The target is a general stress protein from Bacillales.

Target sequence: MSSESLKERIAEVLKLNRIGVLSTIKDNRPYARYMTFHHEGFTLFTPTVEDTHKVEDIEDNPYVHILLGYEERERGEAFIEVEAEAETATNPDDRKKAWSEKVAEKYSGPEDERFIVLVCRPSVIRYRNDDEPESAEEIHL

Starting binder sequence: SYRAYVATFPNFDAAVAEIRKFPPGDEIRRALIRALALVSADRDASSAQLEELLRLAEEAGDPGTVQILRDLLQ

This is the structural model for those sequences.
């Protein structure tokens, strides 16, 4: 598969799926939870609750993994594995990218200082398809 | 697929009504609840809708779907 065709397939997974599993590291141990992800290009944005362990863990160790797309074992469904570095969004434009009607229930706007967004910048994205579980294609960013 | 099926309903309440046609504990009912949770999250569901799905998943005895919904509600 060409690099451009692979990027298009990865982009399609991002377009069709918002739920992923974010894995973080605390004291050399992995922790994981489901999160809602938004994207711009290959950069991922996820709202998180203030004072969560996730924010402290990322400040101590920014390396994260995101599994996104594949929720049921149906033939032909694709998912991605994302190796990334995460940080808390420091500007309003990045916070706006995770804004939604659900978060509007809790916060006055993207400028609300209680509204915390994690920005995940990938270094490697692997594209996987359940029909061919032994094959994987990846891009390096 | 169950995600494609639940996506065809005109709104959340219609999809829940379809789910309720199946007996509690039914394998299809659990699959529909999970599919609706995924589709609803993709469609920016309200907290109230996710909470109703959480109650349905608890009644159906589906701890995997319960965990998804609890994580999304945080």
């Amino acid at each position: 598969m060409s690099s451009e065709s692979l990027k298009e397939r990865i982009a399609e997974v991002l377009k069709l799926n918002r739920i992923g599993v974010l894995s973080t590291i605390k004291d050399n141990r992995p922790y994981a939870r489901y999160m809602t992800f938004h994207h711009e290009g290959f950069t991922l944005f996820t709202p998180t609750v203030e004072d969560t362990h996730k924010v402290e863990d990322i400040e101590d160790n920014p390396y994260v993994h995101i599994l996104l797309g594949y929720e049921e074992r149906e033939r032909g469904e694709a998912f991605i594995e994302v190796e990334a570095e995460a940080e808390t969004a420091t500007n309003p434009d990045d916070r706006k990218k995770a804004w939604s009607e659900k978060v509007a229930e809790k916060y006055s706007g993207p400028e609300d200082e209680r509204f915390i967004v994690l920005v995940c910048r990938p270094s490697v994205i692997r594209y996987r398809n359940d029909d061919e579980p032994e094959s994987a294609e990846e891009i390096h960013l | 697929s169950y995600r494609a099926y639940v996506a065809t309903f005109p709104n959340f309440d219609a999809a829940v009504a379809e789910i309720r046609k199946f007996p509690p504990g039914d394998e299809i009912r659990r699959a529909l609840i999970r599919a609706l949770a995924l589709v609803s999250a993709d469609r920016d569901a309200s907290s109230a809708q996710l909470e109703e799905l959480l109650r349905l998943a608890e009644e159906a005895g589906d701890p995997g779907t319960v965990q998804i919904l609890r994580d999304l509600l945080q």

Every structure here, and every gain, loss or tie in binding, comes from computation rather than measurement.

Would Y2->L in the binder be expected to help or hurt the interaction? Neither, really. The tyrosine, in the first helix, only grazes the target's E74, while the leucine hydrogen-bonds to it through its own backbone, which needs no particular side chain. The starting sequence remains the reference, the best design so far.

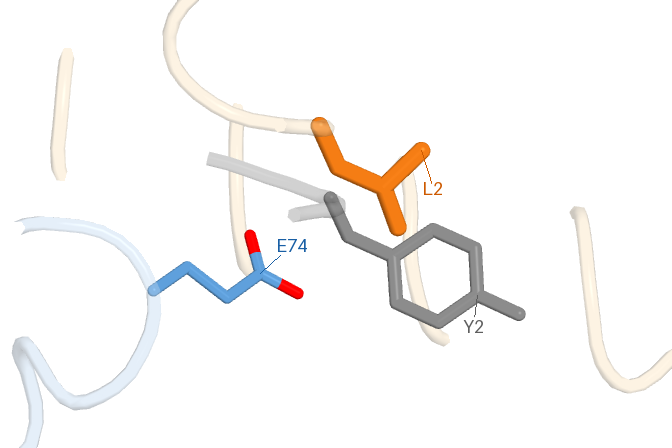
Y2->L beside the target's E74, with the old side chain in gray, the new one in orange and target residues in blue. Only one of the repeated predictions is pictured each time, with dashes for its possible hydrogen bonds; the text counts only contacts that most of the models share.

Is D71->I a predicted improvement or a regression? A regression. In helix 5, the binder's D71 rests against the target's R33 and Y34 and hydrogen-bonds to the Y34 backbone. Isoleucine's side chain cannot make that bond, and the model finds no convincing way to dock this design.

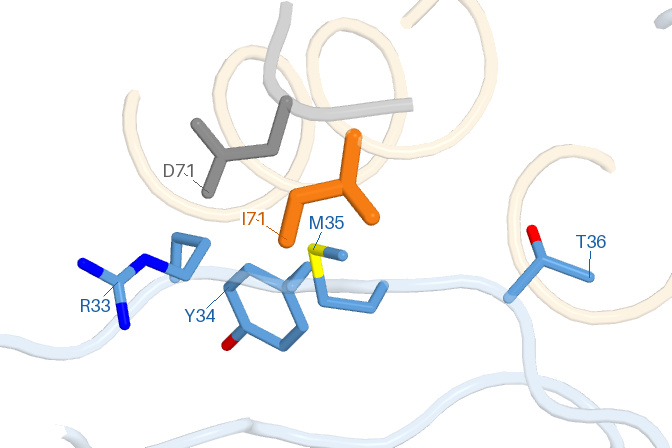
D71->I laid onto the earlier design's pose, with the target's R33, Y34, M35 and T36.

Good or bad for predicted binding: Q74->R? Neither good nor bad. The binder's last residue brushes the target's V49, K54 and K106, and arginine brushes only V49 and K106. Such loose contacts probably count for little, so the glutamine stays.

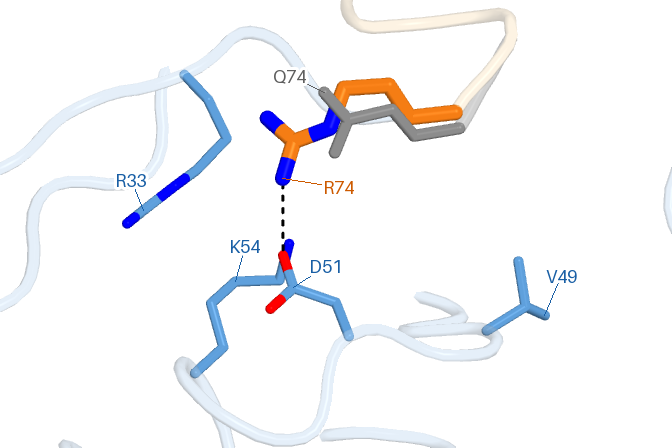
Q74->R with the target's R33, V49, D51 and K54.

What's the likely effect of D71->N? Likely a loss in binding, and the placement of the binder becomes uncertain. Asparagine has nearly the shape of aspartate and can still hydrogen-bond. Since both it and isoleucine fall short, the negative charge may be what matters beside the target's R33.

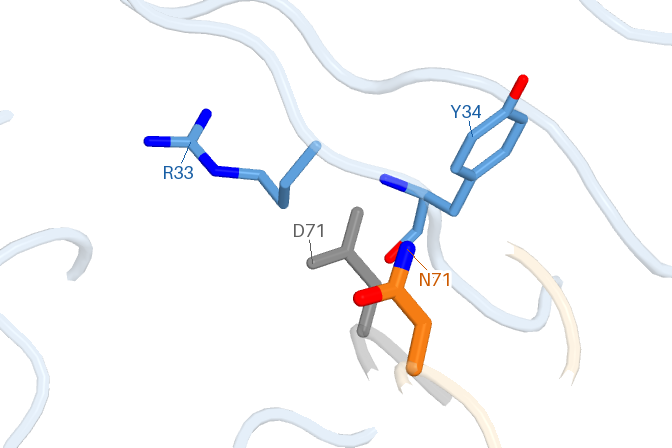
D71->N with the target's R33 and Y34.

Does D42->N reduce the binder's predicted affinity? No, affinity seems to increase. The aspartate in helix 3 hydrogen-bonds to the backbone of the target's R18. Asparagine keeps that bond, leans on R18, and adds bonds to the target's L16 backbone and E72, plausibly because an amide can donate hydrogen bonds as well as accept them.

Elsewhere, the binder's R3 bonds to the target's E72 backbone, and the binder's R34 forms a salt bridge with the target's E71. This design becomes the reference.

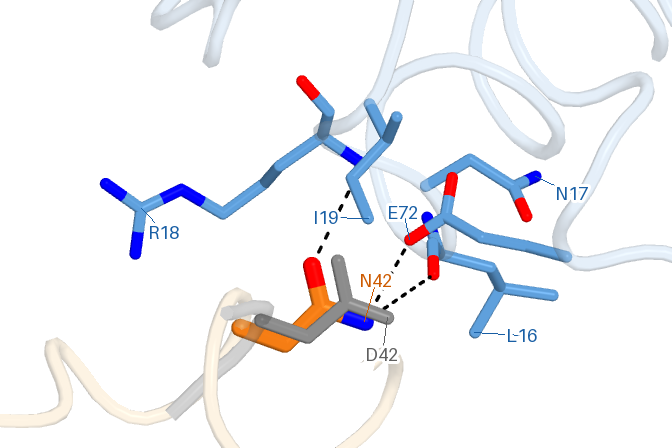
D42->N among the target's L16, N17, R18, I19 and E72.

Would Q67->M be expected to help or hurt? Hurt. Either side chain in helix 5 only skims the target's Y34. The binder's D44 also stops packing against the target's E101, but the contacts offer no clear explanation.

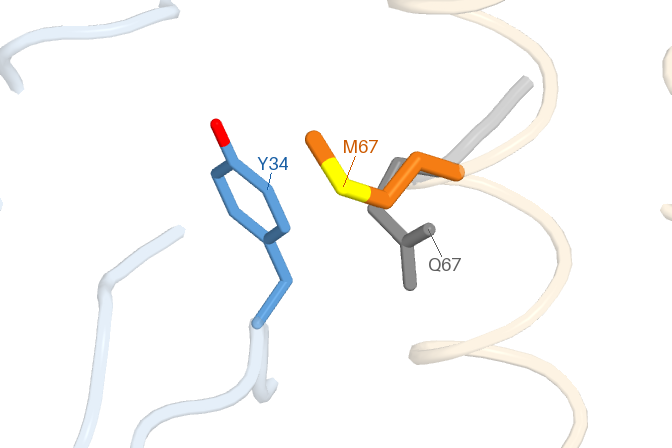
Q67->M beside the target's Y34.

In predicted binding, is L72->F an improvement or a regression over the reference? A large regression. The binder's L72 nestles against the target's Y34 and M35, with its backbone hydrogen-bonded to K102. With phenylalanine, no reliable arrangement of the complex emerges, perhaps because the larger, rigid ring fits this spot poorly.

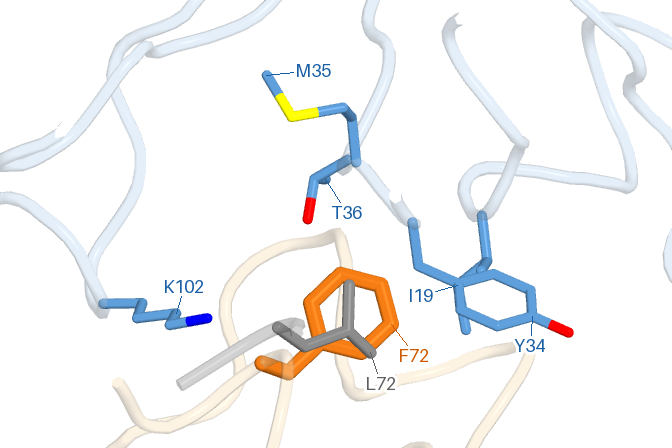
L72->F with the target's I19, Y34, M35, T36 and K102.

Good or bad for modelled binding: N42->E? Bad. Glutamate still lies against the target's R18 but gives up the hydrogen bonds to L16, R18 and E72. The binder's R3 also loses the target's E72 backbone, although its L72 gains contact with the target's I19. Both acids trail asparagine here, suggesting that a neutral donor is better suited to backbone carbonyls and a nearby glutamate.

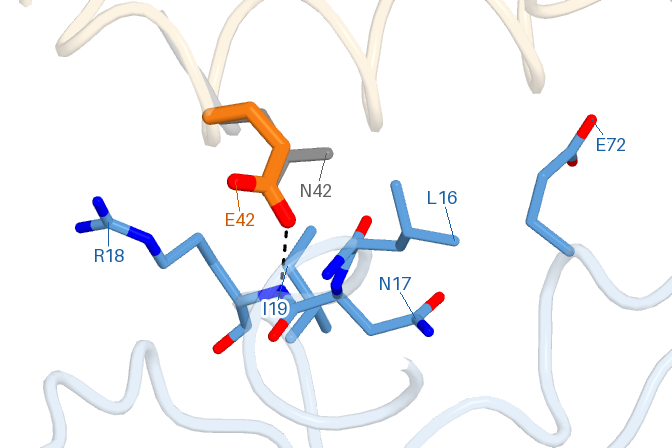
N42->E among the target's L16, N17, R18, I19 and E72.

What's the likely effect of D44->L together with D71->R? Likely a large loss in binding, with no dependable docked structure. The binder's D44, in a loop, hydrogen-bonds to the target's S100 and the backbone of E101 and K102, which a leucine side chain cannot do. The new arginine, meanwhile, would bring positive charge toward the target's R33. Either substitution could be responsible, or both.

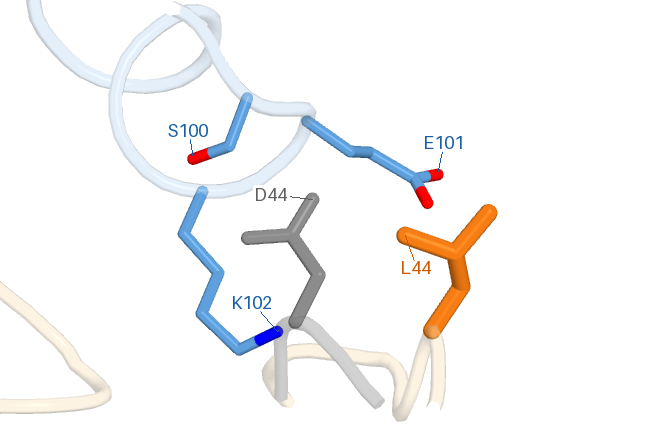
D44->L with the target's S100, E101 and K102.

Does I68->M reduce predicted affinity? No, affinity seems to rise. Isoleucine in helix 5 touches the target's Y34 and E71, whereas methionine touches only Y34, and the binder's D44 stops packing on the target's E101. Those losses don't explain a gain, though a flexible, sulfur-bearing chain may sit more comfortably against the aromatic ring. M68 joins N42 in the reference.

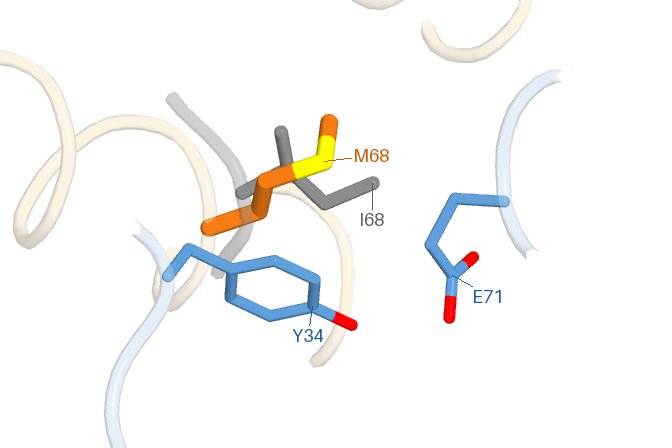
I68->M with the target's Y34 and E71.

Would L38->R with D44->V be expected to help or hurt? Hurt, and badly. In helix 3, arginine keeps the leucine's contact with the target's E71 and reaches E72, but the binder's R34 loses its salt bridge to E71. Valine abandons the hydrogen bonds to the target's S100, E101 and K102 and settles against R18.

The binder's N42 and M68 pick up contacts, apparently without making up the difference. Losing the polar anchor at 44 is a plausible cause, but the substitutions cannot be judged separately.

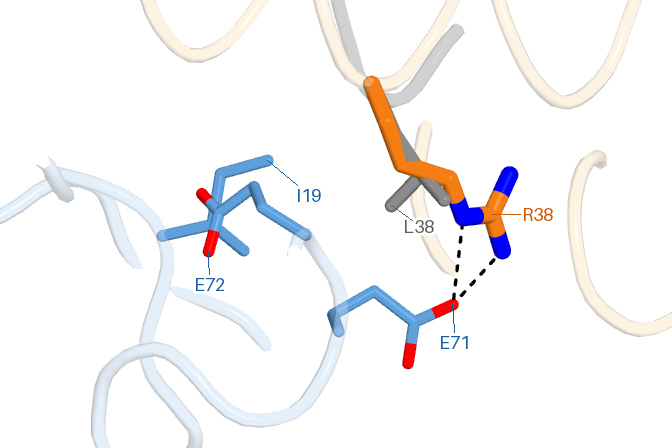
L38->R with the target's I19, E71 and E72.

With M68 in place, is L72->F a predicted improvement or a regression? A regression. This time the ring finds a position against the target's I19, Y34 and T36, and the backbone bond to K102 survives, but contact with M35 is gone. The binder's N42 trades its bond to the target's R18 backbone for packing, and its R3 loses a salt bridge to the target's E77. The extra bulk may be nudging the whole binder out of place.

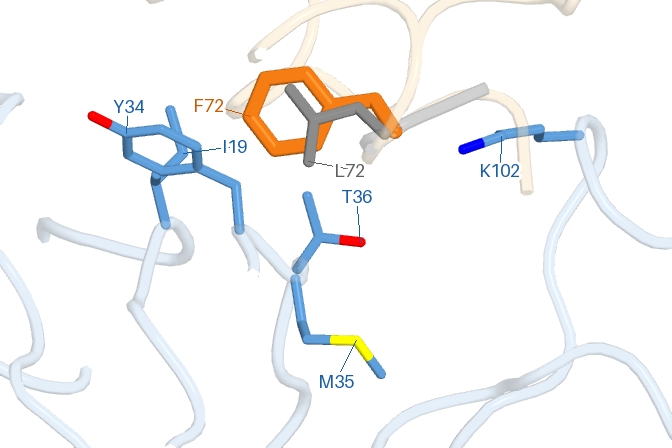
L72->F in the M68 binder, with the target's I19, Y34, M35, T36 and K102.

Good or bad for predicted binding: A7->E plus S47->D? Neither. Position 7 has no lasting contact with the target either way. In helix 4, the binder's S47 hydrogen-bonds to the target's E105 through side chain and backbone, while aspartate forms a salt bridge with K106 instead. The binder's D44 loses its bonds to the target's S100 and E101 but also escapes E101's like charge. These changes may cancel out, and neither substitution is kept.

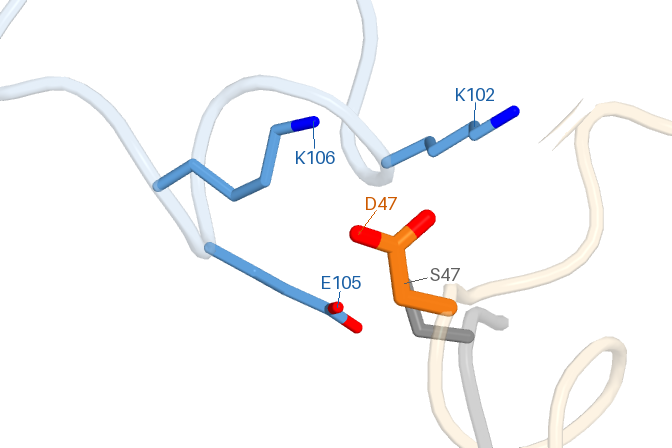
S47->D with the target's K102, E105 and K106.

What's the likely effect of T8->K with E52->R? Likely a gain in binding. Neither position, in helices 1 and 4, holds on to the target before or after. Elsewhere, the binder's Y2, R3 and R34 gain hydrogen bonds to the target's E74, N17 and Y34 respectively, while its L73 loses one to the target's K106. Added positive charge may suit this glutamate-rich target, though neither substitution can be credited alone. Both enter the reference.

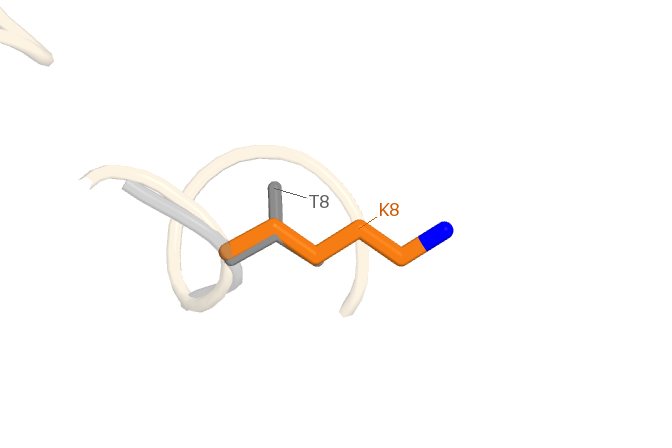
T8->K with the old binder laid onto the new pose, and no target residue near enough to draw.

Does L32->R reduce predicted affinity? No, it seems to go up. This helix 3 position makes no stable contact with the target as either residue, yet the binder's N-terminus rearranges. Its S1 now bonds to the target's E74, and its Y2 swaps a bond to E74 for packing and a hydrogen bond at the target's E72. Its R3 lets go of the target's N17 and stops packing on E72. The benefit is presumably indirect, perhaps through charge again, and R32 is carried forward.

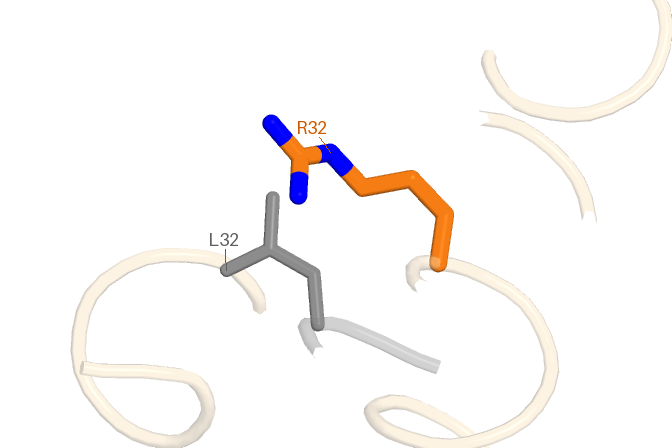
L32->R, with no target residue near enough to draw.

Would L72->N be expected to help or hurt? Hurt, by a wide margin, and the model cannot settle on a bound position. A small polar amide is probably a poor substitute for leucine against the target's Y34 and M35. Taken with the phenylalanine designs, this suggests that both size and hydrophobicity matter here.

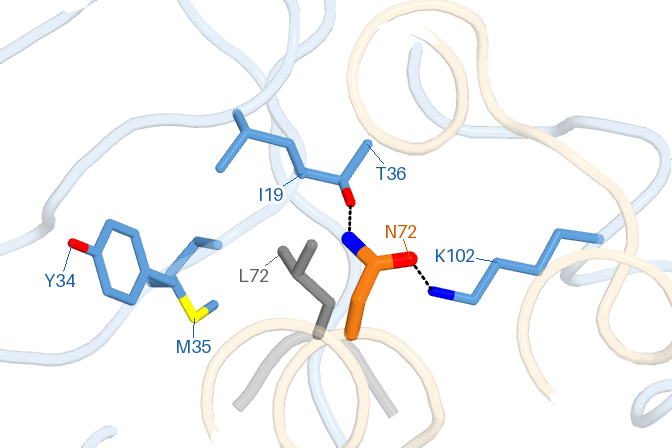
L72->N with the target's I19, Y34, M35, T36 and K102.

Is A45->G a predicted improvement or a regression? Neither; it performs on par. Alanine and glycine in this binder loop both just graze the target's K102, and neighboring D44 loses its bond to the target's S100 at no evident cost. The reference keeps alanine.

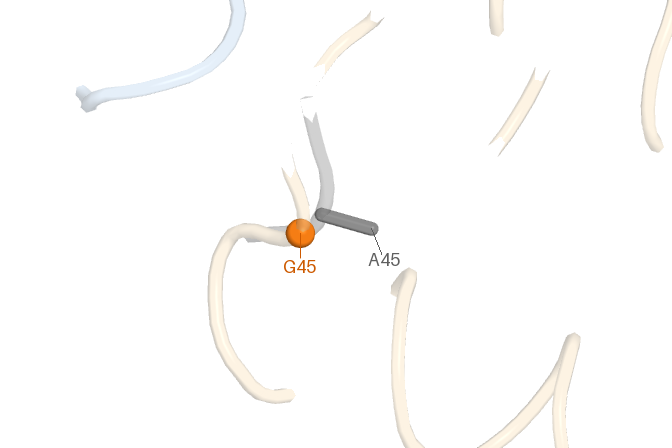
A45->G, with no target residue near enough to draw.

Good or bad for predicted binding: A45->D? Very bad. Aspartate also only grazes the target's K102, but the binder's N42 exchanges its bonds to the target's L16 and E72 for one to the R18 backbone, and its Y2 comes off the target's E74. Since glycine is tolerated, the added charge or bulk is a likelier culprit than the loss of alanine.

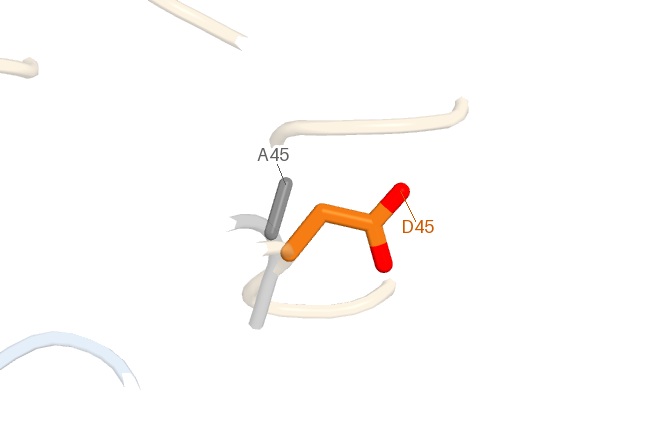
A45->D, with no target residue near enough to draw.

The best design overall carries T8->K, L32->R, D42->N, E52->R and I68->M. It is predicted to bind far better than the starting design, with a confidently modelled interface.

Final binder sequence: SYRAYVAKFPNFDAAVAEIRKFPPGDEIRRARIRALALVSANRDASSAQLERLLRLAEEAGDPGTVQMLRDLLQ

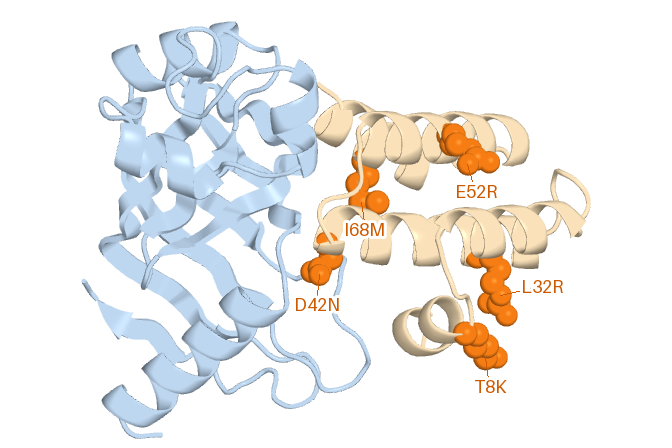
The final complex, with the target in pale blue, the binder in pale orange and side chains that differ from the start as orange spheres.

For this target, the predictions favor a binder that covers the strand around Y34 with methionine at 68, aspartate at 71 and leucine at 72. They favor asparagine at 42 for hydrogen bonds to the target's L16, R18 and E72. They also support keeping aspartate at 44 beside the target's R18, S100 and E101, although it was only replaced alongside other substitutions.

Around these, the binder's first three residues and R34 engage the target's acidic loop from E71 to E77. The binder's L38, A41 and L50 pack against the target's E71, I19 and K102 respectively, and its S47 hydrogen-bonds to the target's E105. Extra positive charge away from the interface also appears welcome. The predictions argue against acids at binder positions 42 and 45, methionine at 67, removing the charge at 71, and either an aromatic ring or a small polar side chain at 72.